# Fitting a nanobody to the strands and loops of an aldolase

The surface covered by our nanobody was a patch of strands and adjoining loops, where a proline and two valines lay among polar and charged side chains. It belonged to 2,4-dihydroxyhept-2-ene-1,7-dioic acid aldolase from Alphaproteobacteria, possibly just one domain of it.

Target sequence: MPASRAVVPTASASRYLQQLCKHWGHKFEVSFDPTAGKVALPSGPVELAASDTVLEVTCRIEGEGDLPRMQQVVADHLNRFAHREGELQFDWQPLA

Starting nanobody: DVQLVESGGGSVQAGGSLRLSCAASGRISSNIIFAWFRQAPGKEREFVVAITRTSGRKSYADSVKGRFTISVDNAKDTVYLQMNSLKPEDTAVYYCAAYGISVSGGKAKEYWGLGTQVTVSS

All structures, and all verdicts on whether binding rose, fell or held, were computed rather than measured. Numbering is sequential along each chain, with no antibody scheme. Each round added mutations to the baseline, the best design so far, and only improvements were kept.

## Round 1

S59T/Y99D/I101T/V103I was predicted to weaken binding greatly. In the binder's CDR3, Tyr99 had rested against target Pro9 and Val54. Asp99 kept Val54 and hydrogen-bonded to target Ser51 and Thr53, while Thr101 gave up target Val7 and Gln93. The nanobody shifted and several side chains left Pro9, suggesting that polar bonds could not replace nonpolar cover.

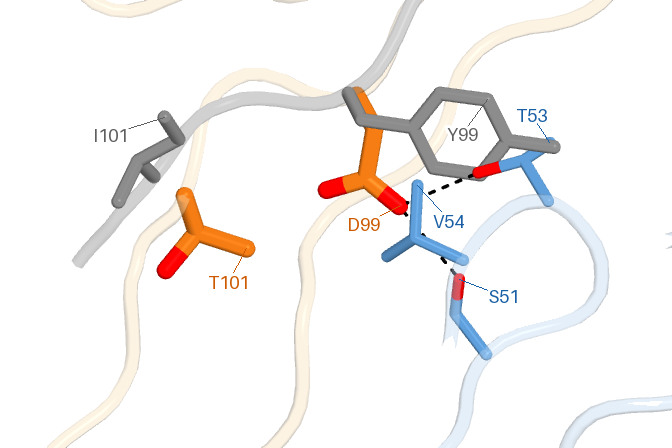
Y99D and I101T near target Ser51, Thr53 and Val54, with old side chains gray, new ones orange and target residues blue. Only one of the repeated predictions is pictured each time, with dashes for its possible hydrogen bonds; the text goes by what most predictions agree on, which may be fewer bonds.

## Round 2

K58R/Y99L/G106V gave a far poorer predicted binder, with no reliable placement on the target. Leucine lacks the ring and hydroxyl of binder Tyr99, which had touched target Pro9 and bonded to the Thr53 backbone. That loss may have contributed.

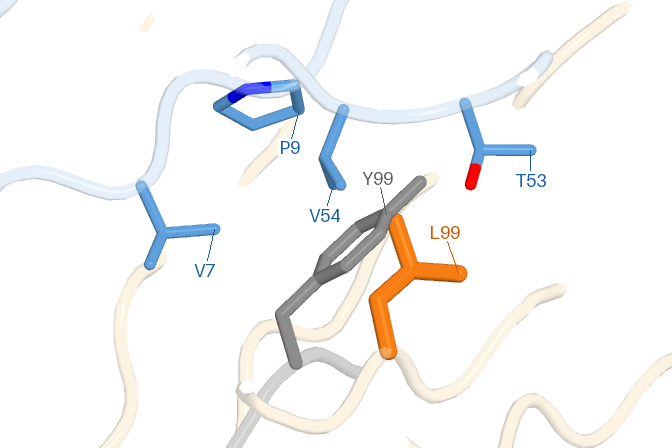
Y99L beside target Val7, Pro9, Thr53 and Val54.

## Round 3

With I33G/S59D/G105A, predicted binding was much weaker, and the docking became uncertain. Glycine removed the CDR1 side chain covering target Val7 and Pro9, while aspartate brought charge to where binder Ser59 had met target Gln89.

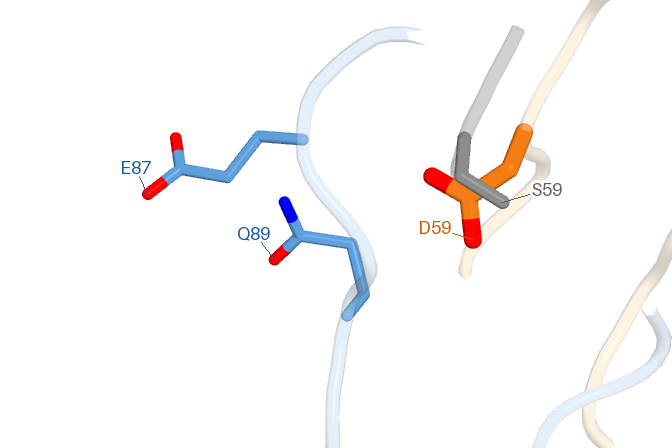
S59D near target Glu87 and Gln89.

## Round 4

S55Y/S102N/A108D/E110I was predicted to be severely damaging, and no dependable complex emerged. Binder Ala108 had touched target Val7 and bonded to Glu56, so an aspartate there might be repelled. Isoleucine also could not reproduce binder Glu110's hydrogen bond to target Thr53.

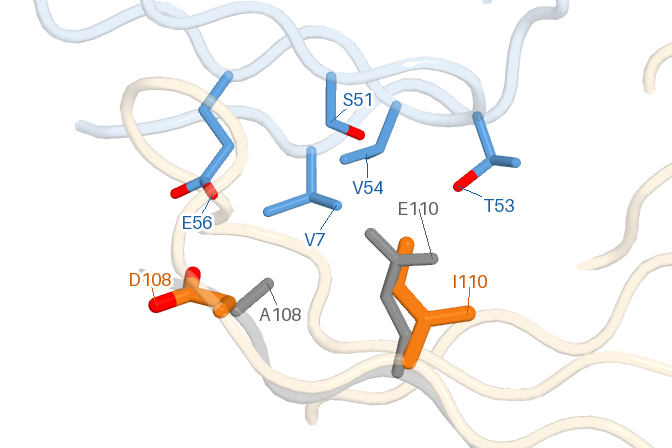
A108D and E110I with target Val7, Thr53 and Glu56.

## Round 5

The I33L/G106R/A108P variant was predicted to bind far more weakly. Binder Leu33 and Pro108 still reached target Val7, but position 106 lost its backbone bond to target Arg5. Binder Asp62 and Tyr99 lost bonds to the target backbone too, so the disturbance apparently spread.

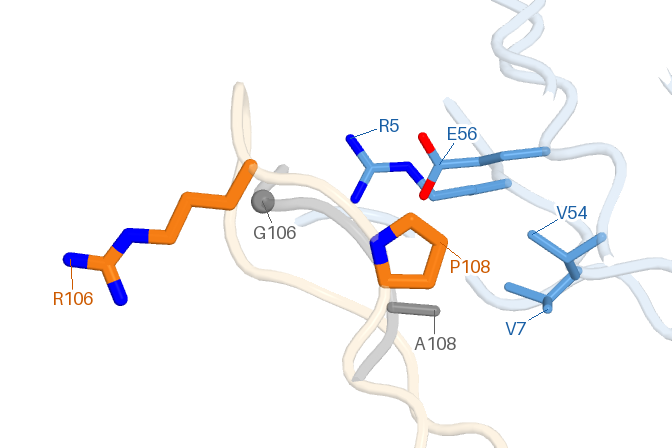
A108P and G106R beside target Arg5, Val7 and Glu56.

## Round 6

A35F/S55K/R57Y sharply weakened predicted binding and left the orientation unresolved. Binder Ala35 had sat against target Pro9, perhaps with no room for a ring. In CDR2, tyrosine could not replace Arg57's salt bridge to target Asp91.

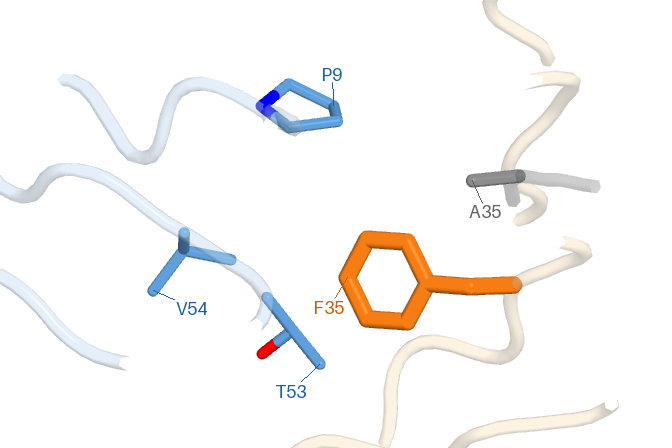
A35F near target Pro9, Thr53 and Val54.

## Round 7

I33N/A35R/S59G/E110L made a much poorer predicted binder. Without a trustworthy structure, we could only infer that polar Asn33 and bulky, charged Arg35 on the binder were ill suited to the target's nonpolar Val7 and Pro9.

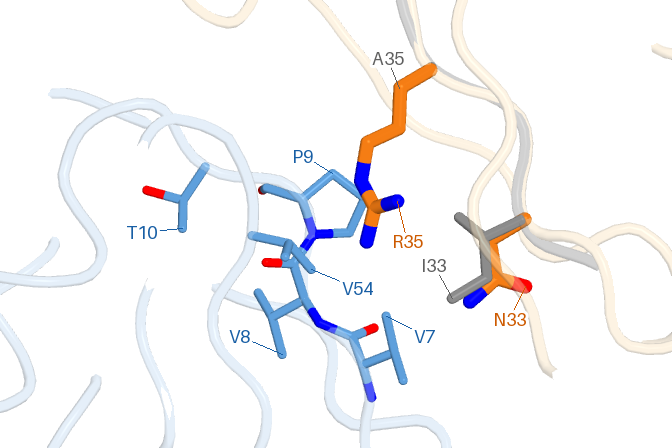
A35R and I33N with target Val7, Pro9 and Val54.

## Round 8

S102P/G105T/K107G was predicted to be tolerated, leaving binding about the same. Binder Pro102 settled against target Arg5, while position 105 lost its backbone bond to that arginine, possibly an even trade. The baseline stood.

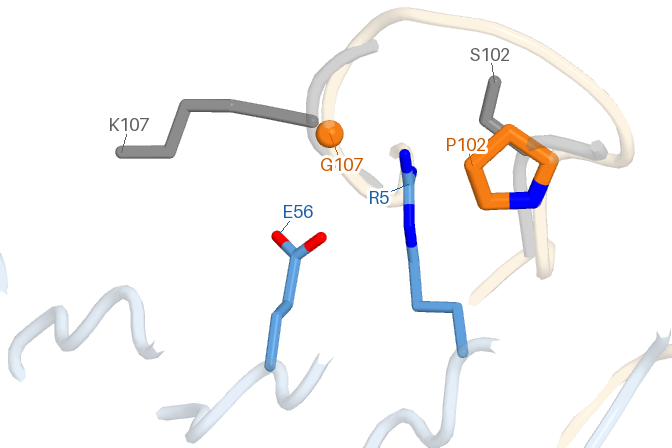
S102P and K107G near target Arg5 and Glu56.

## Round 9

S55T/G106P/K107G was predicted to strengthen binding and became the baseline. The mutated residues hardly met the target, and binder Pro106 even gave up a bond to target Arg5. The gains lay elsewhere: binder Tyr99 added a hydrogen bond to target Thr53, and binder Ile101 and Val103 reached target Arg5 and Leu95, respectively. A rigid proline beside a flexible glycine may have reshaped CDR3.

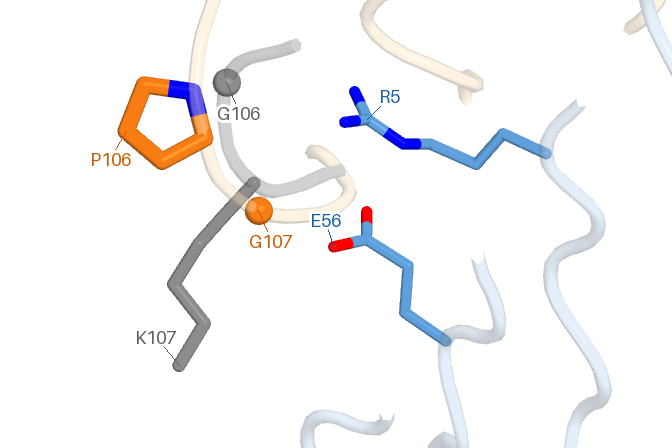
G106P and K107G near target Arg5 and Glu56.

## Round 10

For I33M/G107D/A108Y, the prediction was much weaker binding. Binder Tyr108 lay against target Val7 and Glu56, but binder positions 33 and 99 both lost Val7. The large ring may have crowded its neighbors.

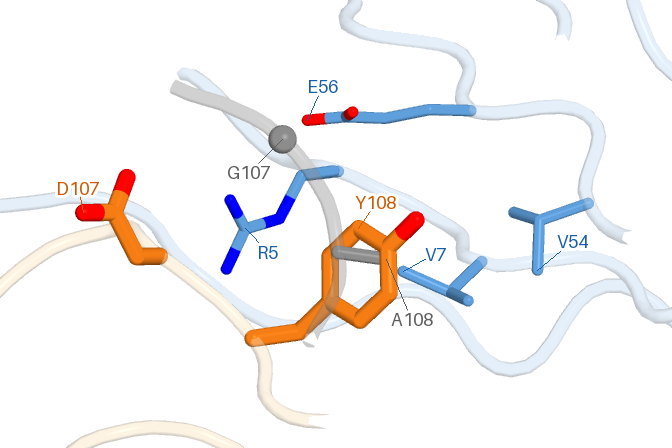
A108Y and G107D beside target Arg5, Val7 and Glu56.

## Round 11

T52N/I101P/G105A yielded a better predicted binder and was carried forward. Binder Thr52 had merely touched target Asp91 in the baseline; now Asn52 and its neighbor Thr55 both hydrogen-bonded to it. A carboxylate welcomes such donors, which perhaps outweighed binder Pro101's looser contact with target Arg5 and Val7.

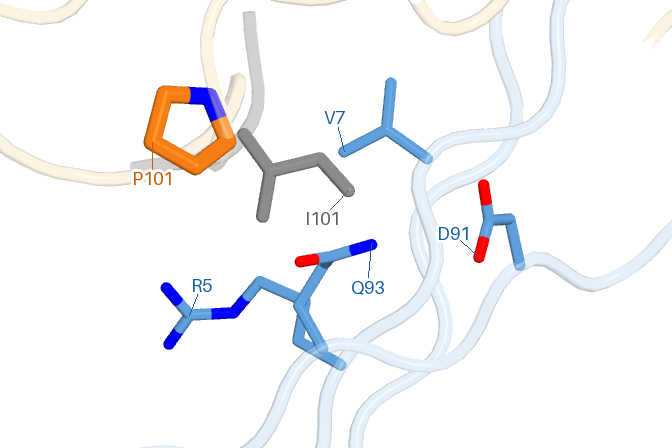
I101P with target Arg5, Val7, Asp91 and Gln93.

## Round 12

G100R/S102A/E110L was predicted to be very damaging, and the nanobody could not be placed reliably. Alanine removed the hydroxyl of binder Ser102, a residue that had bonded to target Arg5 and Glu56. The other two positions had only grazed the target, so their contacts explained little.

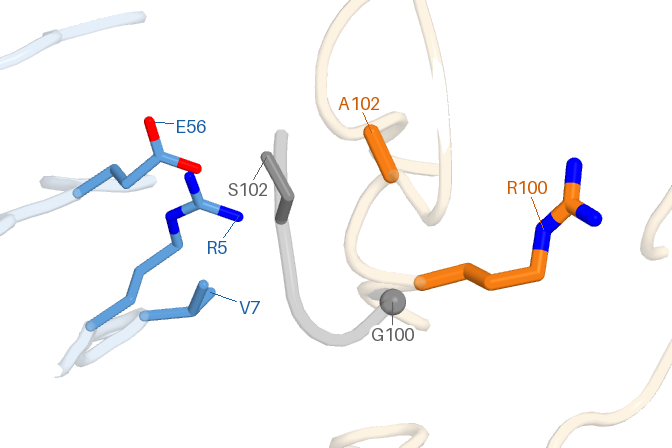
S102A and G100R near target Arg5, Val7 and Glu56.

## Round 13

With S59M/Y99F/P101Y, the nanobody was predicted to bind more weakly. Binder Met59 and Tyr101 touched more of the target, yet Phe99 lost the hydrogen bonds to target Thr53, and binder Thr55 lost its bond to target Asp91. Extra packing seemingly did not compensate.

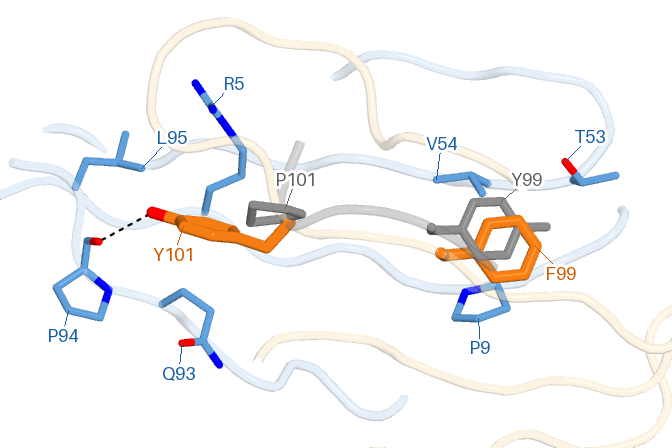
Y99F and P101Y among target Arg5, Pro9, Thr53 and Leu95.

## Round 14

A50L/K58Y/Y99L/S102T was predicted to weaken binding drastically, with no convincing arrangement of the two chains. Besides removing binder Tyr99, it enlarged binder Ala50, which adjoined target Pro9. Either could have spoiled the fit.

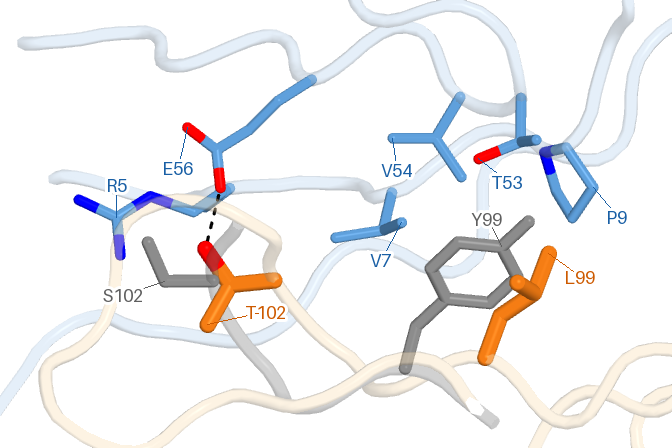
Y99L and S102T with target Arg5, Pro9, Thr53 and Glu56.

## Round 15

Y99M/G100H/S102G produced a far poorer predicted binder whose position was uncertain. The binder lost the hydroxyls of Tyr99 and Ser102, plausibly costing bonds to target Thr53, Arg5 and Glu56.

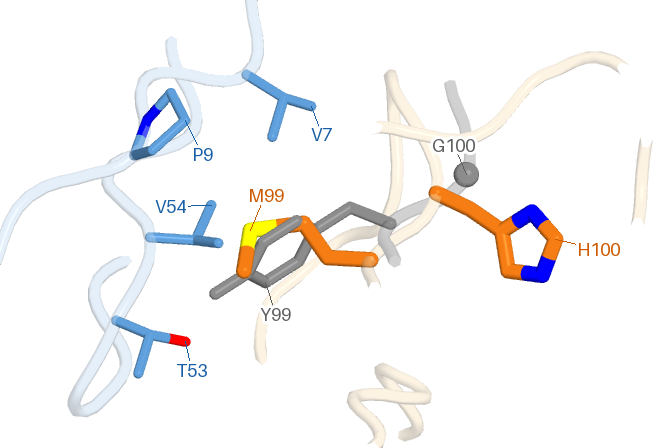
Y99M and G100H beside target Val7, Pro9, Thr53 and Val54.

## Round 16

T55Y/K58R/S104T left predicted binding essentially unchanged and was not kept. Binder Tyr55 touched target Asp91 without the earlier hydrogen bond, while Thr104, retaining a hydroxyl, still bonded to target Glu56.

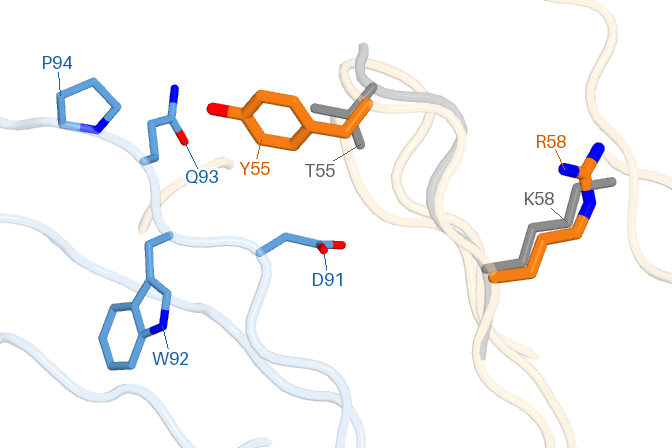
T55Y and K58R near target Asp91, Trp92 and Gln93.

## Round 17

R57L/P101E/S104N was predicted to be highly damaging. Binder Leu57 still touched target Asp91 but could form no salt bridge, and Asn104 lost the bonds to target Glu56. Making the binder more negative probably suited these acidic partners poorly.

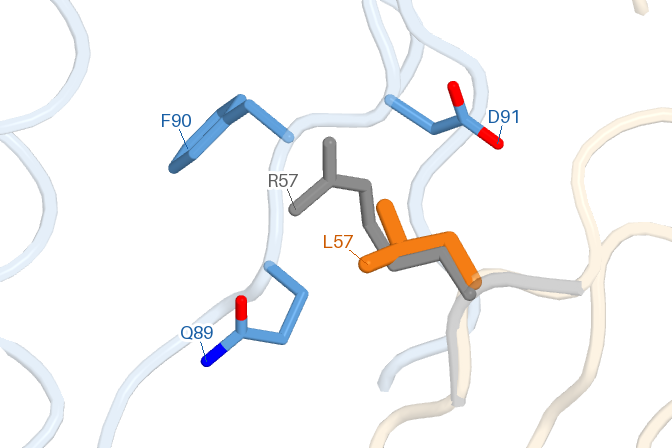
R57L beside target Gln89, Phe90 and Asp91.

## Round 18

The T54S/R57K/G100Q/A108V variant was predicted to bind more tightly and became the baseline. Binder Ala108 had by now lost steady contact, whereas Val108 reached target Val7 and Glu56, possibly filling a gap. Binder Lys57 kept a positive charge against target Asp91, though without the salt bridge. Binder Ser54 and Gln100 made no lasting contact.

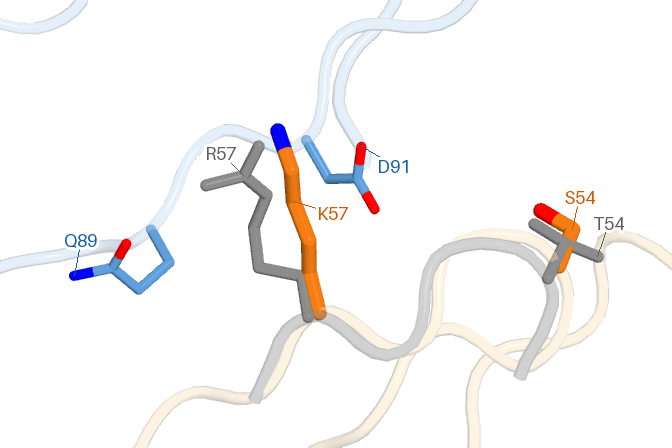
R57K and T54S near target Gln89 and Asp91.

## What this target wants

The best design combined rounds 9, 11 and 18, and was predicted to bind far more tightly than the starting nanobody.

Final sequence: DVQLVESGGGSVQAGGSLRLSCAASGRISSNIIFAWFRQAPGKEREFVVAINRSTGKKSYADSVKGRFTISVDNAKDTVYLQMNSLKPEDTAVYYCAAYQPSVSAPGVKEYWGLGTQVTVSS

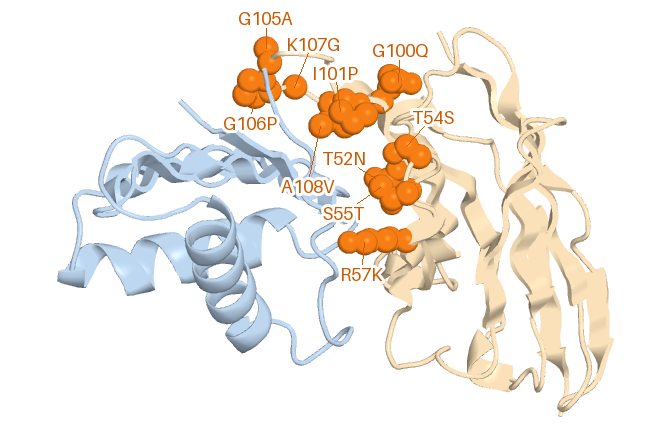
The final complex, with the target pale blue, the binder pale orange and side chains that differ from the start as orange spheres.

Mutations always came in groups, so preferences at single positions remain inferences. The predictions favored nonpolar cover for target Val7, Pro9 and Val54, supplied by the binder's Ile33, small Ala35 and Ala50, framework Phe37 and Phe47, and CDR3 Tyr99, Pro101 and Val108. Tyr99 offered both a ring and hydrogen bonds to target Thr53, and every variant replacing it fared worse.

Around that core, they favored polar partners. Target Asp91 suited donors such as binder Asn52 and Thr55, with a positive residue at 57. Binder Ser59 met target Gln89, binder Glu110 bonded to target Ser51 and Thr53, and the CDR3 backbone engaged target Arg5 and Glu56.

The predictions argued against bulk at binder positions 35 and 50, losing the charge at 57 or 110, and placing aspartate, proline or tyrosine at 108.